# Side chains at an antibody interface with HigB-1

The target was the bacterial toxin HigB-1: MIESFACKRTQRLFEGAGCSNSFRAFRRQAERKLQLLDSATTLDFLRSPPGNRLEALRGDRQGQYSIRINDQWRICFRFENGAAFDVEIVDYH

The starting antibody Fv, numbered sequentially along each chain, was: VH: QVQLQQSGPRLVRPSQTLSLTCAISGDLIDSLFAEWSWIRQSPSRGLEWLGRTDVSIRWDNDYAVSVKSRITVNPDTSRNQFTLQLNSVTPEDTALYYCARKNDSDPDSDIWGQGTLVTVSS VL: QSALTQPASVSGSPGQSITISCTGTSSDVKGLYYLSWYQQHPDKAPKVLLYEVKERASGVSSRFSGSKSGNTASLTISGLQAEDQADYHCSSVDDDGLWVFGGGTKLTVL

In silico complex, binder last:
């Protein structure tokens, strides 16, 4: 379950309250990945399918994970006690 | 492996409803990673995506603008199948109709049914 | 007018390389992040060759490659073979999350 967002644009998209212009080209895929994240109760659930490319992040994002939307965009989050926190869509180019 | 088997009438009269069924084996219609689409093909228009259902998130039906006023795609989880209903058909709806499974995260997710040629004619 | 434009036909000789273009013709198909290529032989359903512009589907020969520049994606077939004679379709996702297909390209191997 998603318990918090680090980004208002990501929160609006998840809640159906609108889509920012920066997300329009992959809106549907981002919505699907956010719904997947909301359904997850374990990190291992997010490893399938392999195209999610679940990754533990380093450096400034240490303690976070990401799943892939496409070659440029990812969803970053913390995962604790079966819940996702600080969820945001991030430009990773 | 995933297979899609289509059924339904091959001849429909103008103004009636075209109704086709796609039965799924090797996967569940409520799989989290799949969406279920109808596509048609004609010589004049080529391939035309009509609409989809995504039962995993339950409320996510989308339709092509060109048919949105006439189309319904209905999932049936108890029978593991989905249907196309296209209302008020004309001869311009004559086409080869396909159902398909698509998944953005799985390169082998693009599985198509065998196709059903539907003729709209008096 | 289709949101994705392809040439109606292309031709080549065995051993040549050919390129088929697919151009987004409206702002609603910008980015082409989910651009796919399909091969369709006569009397058969389309079969995916490439997805996400350049990624080959399982079992697809490395002779098929994809790229994009701006609003144009390209399918390149190297070492053209007689069996490559088919229809080729591009598809993408518009800004509302709706799938769209190009008009298709007939490839003739001479």

All structures and outcomes here are computed predictions, untested by experiment.

## CDR-L1, CDR-H1 and CDR-L3

In the first trial, the light Y34T variant was predicted to bind less favorably than the starting sequence, which served as the working design. The change replaced an aromatic ring in CDR-L1 with a short, branched side chain. Neither design could be placed reliably on the target, so contacts could not explain the difference.

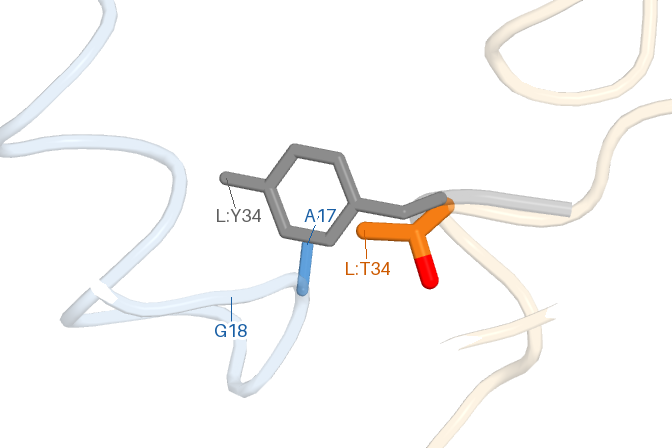
Light Y34T near target A17 and G18, with the old binder laid onto the new pose, the old side chain in gray, the new one in orange and target residues in blue. These views use one predicted model apiece and draw its polar contacts as dashes; the discussion ignores those that don't recur across predictions.

Heavy F33V + light Y33S made for a worse predicted binder. This trial removed a ring from the first loop of each chain. Losing that much packing surface may have mattered, but the pose remained uncertain and neither change was tried alone.

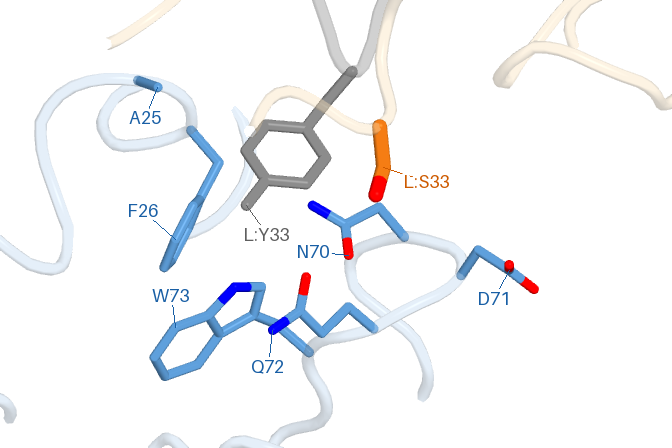
Light Y33S among target A25, F26, N70, Q72 and W73.

Light G97D, placed in the working design, seemed unfavorable to modelled binding. Aspartate added a negative charge to CDR-L3 and took away some of glycine's backbone freedom. Without a dependable pose, neither effect could be tied to a target residue.

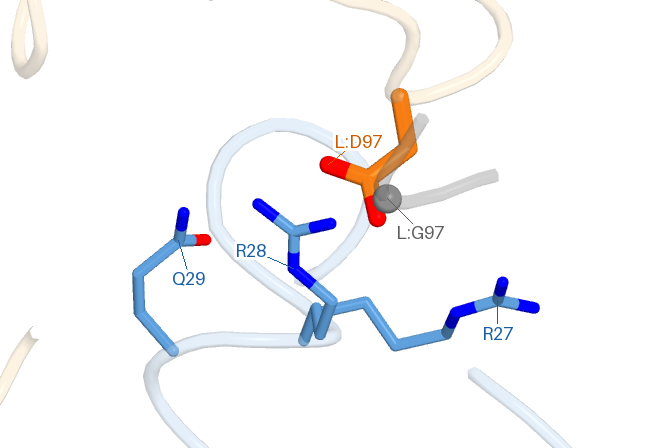
Light G97D beside target R27, R28 and Q29.

In terms of predicted binding, light G97L was a step backward from the working design. Again there were no trustworthy contacts to read. Since a charged and a nonpolar replacement both fared worse, the loop may have benefited from glycine's flexibility or small size in this background.

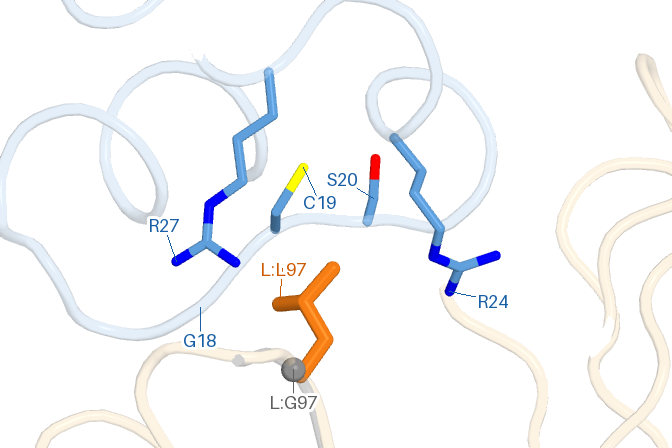
Light G97L near target C19, S20, R24 and R27, with the old binder laid onto the new pose.

When light Y33E went into the binder, computed affinity for the target fell. A flexible, acidic side chain took the place of a broad ring in CDR-L1. The position may prefer an aromatic surface, though the complex was too uncertain to show a partner for either residue.

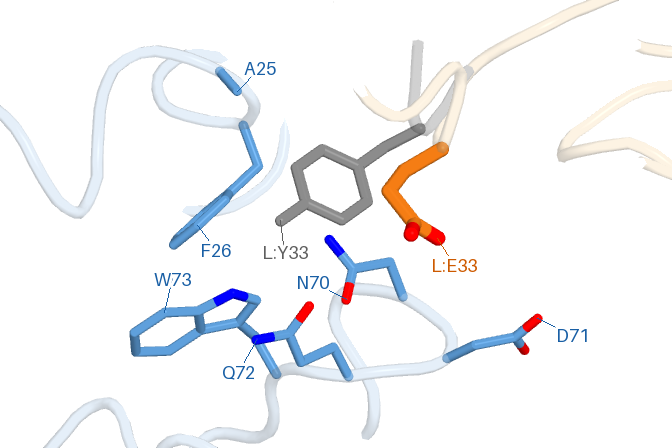
Light Y33E with target A25, F26 and N70 through W73.

The predicted effect of heavy E35V on binding was detrimental. Valine removed both the reach and the negative charge of this CDR-H1 glutamate. No reliable pose showed which property mattered.

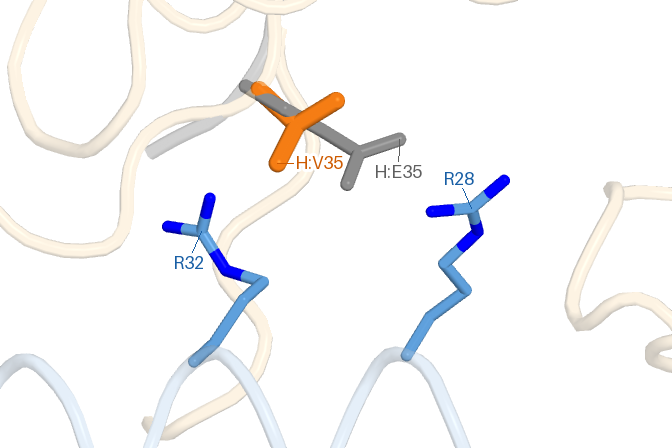
Heavy E35V beside target R28 and R32.

In simulations of the complex, the heavy E35K variant was predicted to bind less favorably than the working design. Lysine kept a long side chain but reversed the charge, and the pose was still unsettled. Taken with the valine result, this suggested that the acid itself was useful here.

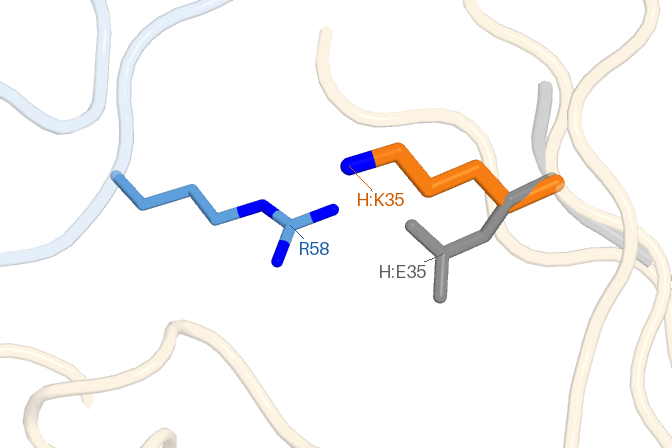
Heavy E35K near target R58, with the old binder laid onto the new pose.

## CDR-H2 and CDR-L2

Heavy W59G + light E55H made for a better predicted binder, and the pair became part of the working design. The antibody now had a pose clear enough to read, yet neither heavy G59 in CDR-H2 nor light H55 in CDR-L2 touched the target consistently.

Direct contacts therefore did not explain the gain. Removing a bulky tryptophan may have let its loop settle, or removing an acid may have improved the local charge balance. The trial could not separate the two.

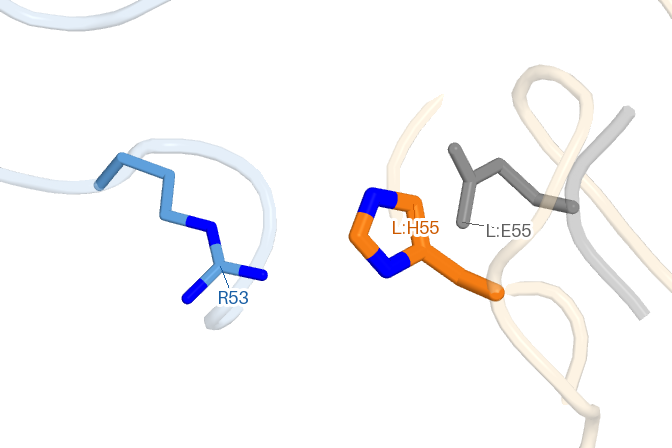
Light E55H shown with target R53.

## The loops facing target R28, Q29 and L36

Light G97W appeared inconsequential for predicted binding and was not kept. The glycine had only grazed target R24, A25 and R28, whereas tryptophan lay against target R28 and Q29. Among other shifts, heavy D60 gained a salt bridge to target R28, while light D95 lost its backbone hydrogen bond to target A25. Gains and losses may have cancelled, and in this background the position evidently had room for a large residue.

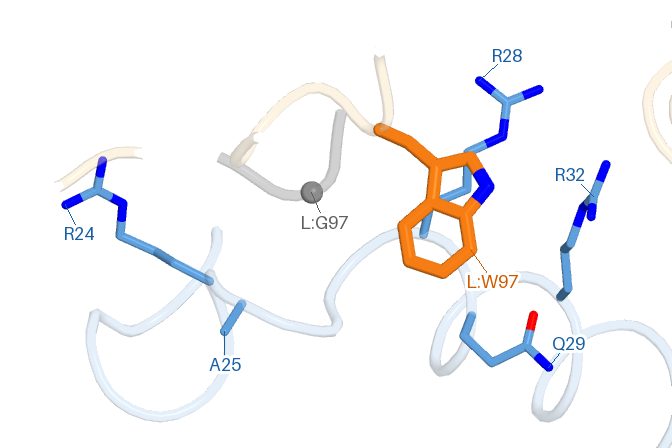
Light G97W among target R24, A25, R28, Q29 and R32.

For modelled binding, heavy D60W + heavy S105Q was neither a gain nor a loss, so the working design stood. In CDR-H2, heavy position 60 traded a backbone hydrogen bond with target R28 for packing against the same arginine. In CDR-H3, glutamine preserved serine's hydrogen bond to target K33 and its contact with target P49, adding packing on target K33 while leaving target G51. Both changes seemed largely to exchange one contact for another.

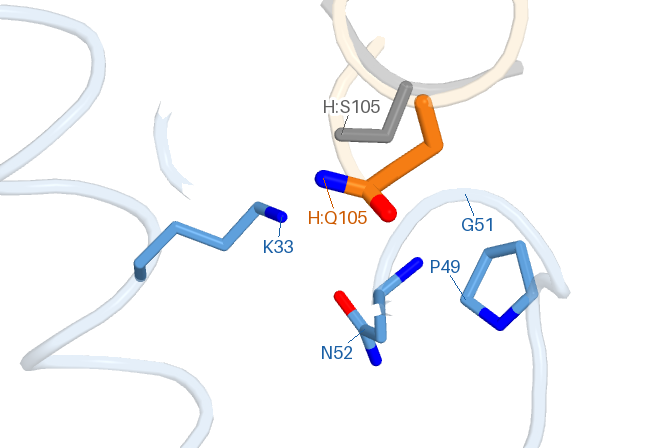
Heavy S105Q with target K33, P49, G51 and N52.

With heavy L32K + light G97M in the binder, expected affinity fell, and the pair was dropped. Heavy L32 had made glancing contact with target Q35, L36 and S39, much as light G97 had with target R24, A25 and R28. The variant could no longer be placed reliably. Lysine might be unwelcome near such a positively charged helix, but the methionine could also have been responsible.

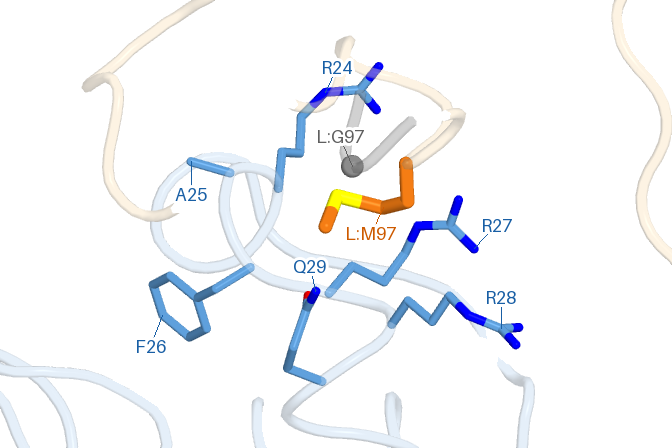
Light G97M alongside target R24 through Q29.

The computed effect of light Y34Q on binding was neutral, and tyrosine stayed. Its ring had rested against target Q29 and N70, and it had hydrogen-bonded to the backbone of target I69. Glutamine instead formed hydrogen bonds to target Q29 and the backbone of target A25. Its amide plausibly compensated for the missing ring by reaching partners that the shorter threonine, tried earlier, could not.

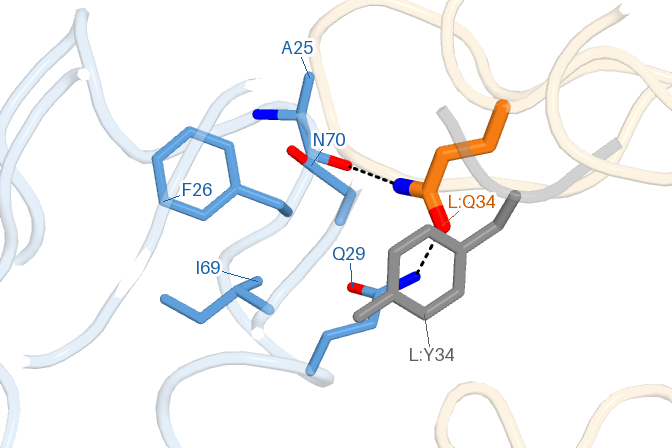
Light Y34Q among target A25, F26, Q29, I69 and N70.

## Around target R32 and N70

Heavy R52Q + light Y33E made for a far worse predicted binder and was discarded. Heavy R52 had sat close to the like charges of target R28 and R32, while light Y33 had packed against target N70 and Q72 and hydrogen-bonded to the latter. No dependable pose survived the changes. Light Y33E had already been unfavorable alone in the starting sequence, making it a reasonable suspect, though a cost from heavy R52Q could not be excluded.

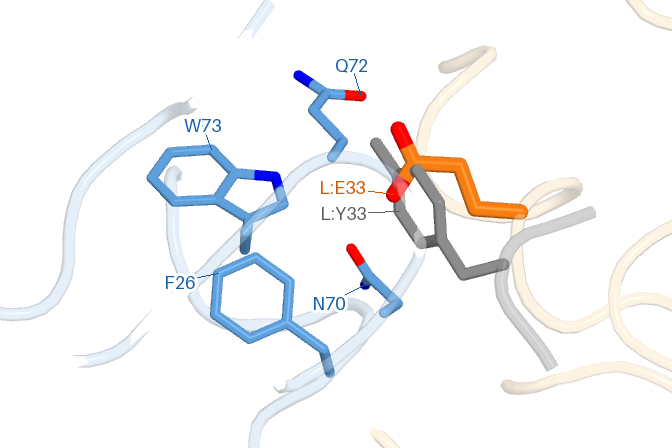
Light Y33E beside target F26, N70, Q72 and W73.

Heavy D54T + light Y34V seemed strongly unfavorable to modelled binding, and neither change was kept. Heavy D54 in CDR-H2 had formed a salt bridge with target R32, which threonine cannot make. Valine likewise lacks the ring and hydroxyl that light Y34 had offered to target Q29, N70 and I69. The new pose was uncertain, and either loss could have driven the result.

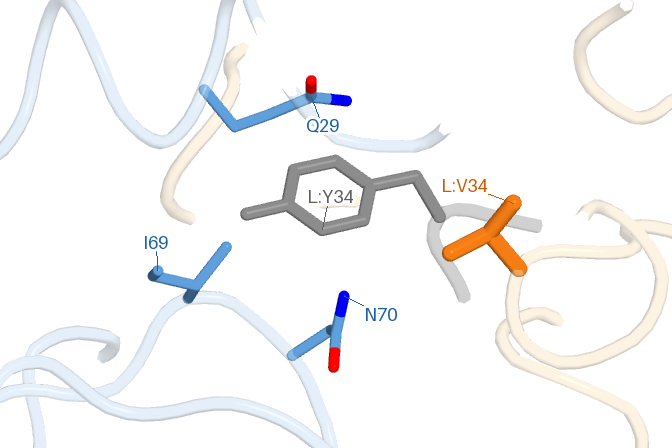
Light Y34V with target Q29, I69 and N70.

In terms of predicted binding, heavy D104S was level with the working design, which kept its aspartate. That CDR-H3 residue had packed against target Q29 and formed a salt bridge with target R32, while serine made just a hydrogen bond to target Q29. Meanwhile, heavy E35 and D54 gained salt bridges to target R28. The neighboring acids may have made up for the missing one.

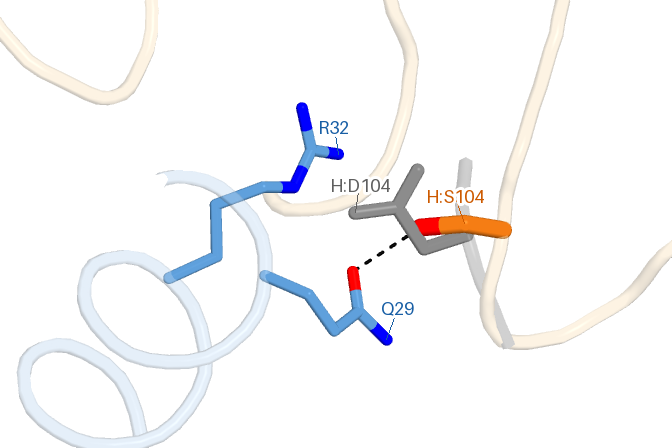
Heavy D104S beside target Q29 and R32.

When heavy R52F + heavy S56K went into CDR-H2, computed affinity held, and the pair was not carried forward. Phenylalanine packed against target R28 and removed a positive charge from beside target R28 and R32. Heavy S56 had only brushed target Q35, and lysine found no lasting partner. Relieving the apparent repulsion brought no net benefit, perhaps because the lysine added a positive charge back or because light D95 lost its backbone bond to target A25.

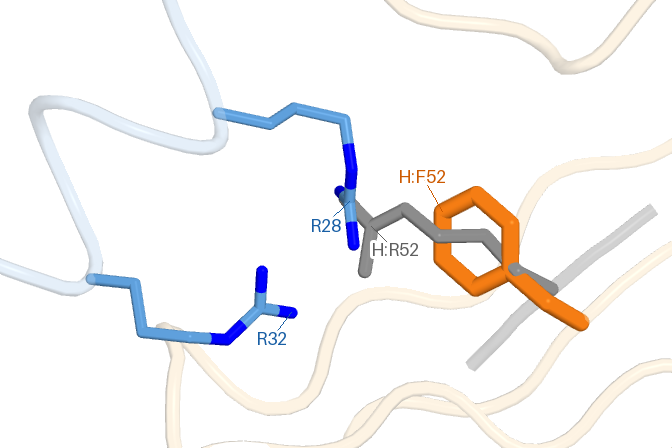
Heavy R52F beside target R28 and R32.

## The patches at target W73 and L36

In simulations of the complex, the light Y33W variant was predicted to bind more favorably than the working design, and it took that design's place. Tyrosine had contacted target N70 and Q72. Tryptophan gave up the hydrogen bond to target Q72 but spread across target A25, F26, Q72 and W73. A larger ring probably suited this partly aromatic patch, consistent with the poorer results for variants carrying serine or glutamate here.

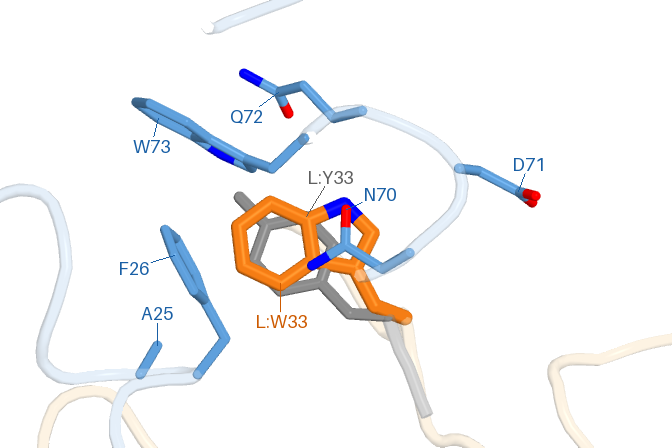
Light Y33W among target A25, F26, N70, Q72 and W73.

Heavy F33L made for a far better predicted binder and joined the working design. Phenylalanine had touched target L36 and P49. Leucine kept both contacts and also nestled against target R32 and K33, whose long side chains offer nonpolar surface beneath their charged tips.

Heavy E35 and D54 also gained packing on target R32, and light H55 on target D71, although heavy R58 lost a hydrogen bond to the backbone of target E15. Leucine may have let the surfaces fit more closely than the rigid ring did. Smaller was not necessarily better, since valine here had been part of an unfavorable pair.

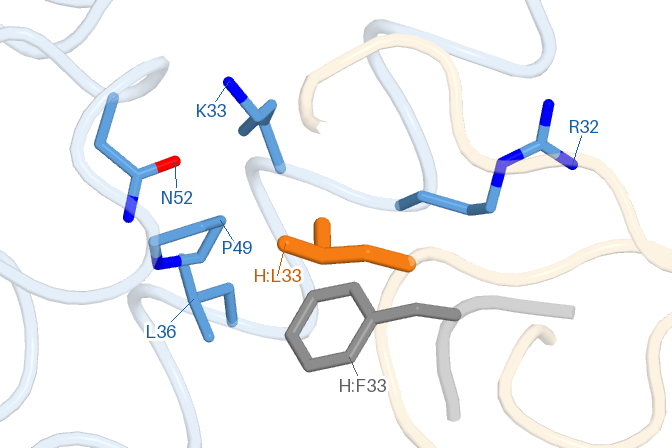
Heavy F33L with target R32, K33, L36, P49 and N52.

## The whole interface

The best design overall carried heavy F33L + heavy W59G + light Y33W + light E55H. It had a confidently modelled interface and was predicted to bind far better than the start.

Its sequence was: VH: QVQLQQSGPRLVRPSQTLSLTCAISGDLIDSLLAEWSWIRQSPSRGLEWLGRTDVSIRGDNDYAVSVKSRITVNPDTSRNQFTLQLNSVTPEDTALYYCARKNDSDPDSDIWGQGTLVTVSS VL: QSALTQPASVSGSPGQSITISCTGTSSDVKGLWYLSWYQQHPDKAPKVLLYEVKHRASGVSSRFSGSKSGNTASLTISGLQAEDQADYHCSSVDDDGLWVFGGGTKLTVL

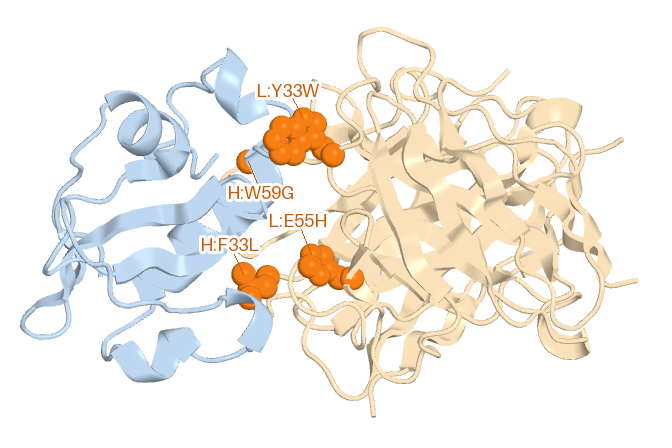
The whole complex, with the target in pale blue, the binder in pale orange and side chains that differ from the start as orange spheres.

The predictions favored acidic side chains around the target's arginine-rich helix. Heavy E35, D54 and D104 all formed salt bridges with target R32, while heavy D62 in the framework paired with target R28 and light D96 with target R24. These acids were not equally sensitive: both replacements of heavy E35 fared worse in the starting sequence, whereas heavy D104 later tolerated serine. Beside them, the predictions favored medium-sized nonpolar residues, with heavy L33 against target R32, K33, L36 and P49, and heavy L32 against target L36 and F45.

On the light chain, the preference was for a broad aromatic ring at position 33, covering target F26 and W73. Light position 34 suited a side chain with reach and hydrogen-bonding ability near target Q29, either tyrosine or glutamine. Heavy G59 and light H55 were favored as a pair, with the histidine eventually hydrogen-bonding to target D71.

The predictions argued against an acid at light 33, short branched residues at light 34, and valine or lysine at heavy 35. Replacing heavy D54 or putting a charge at heavy 32 also looked risky, though each was tried only alongside another change. Extra bulk at light 97 or heavy 60 brought no predicted gain in the variants tried, even when it added packing against the target.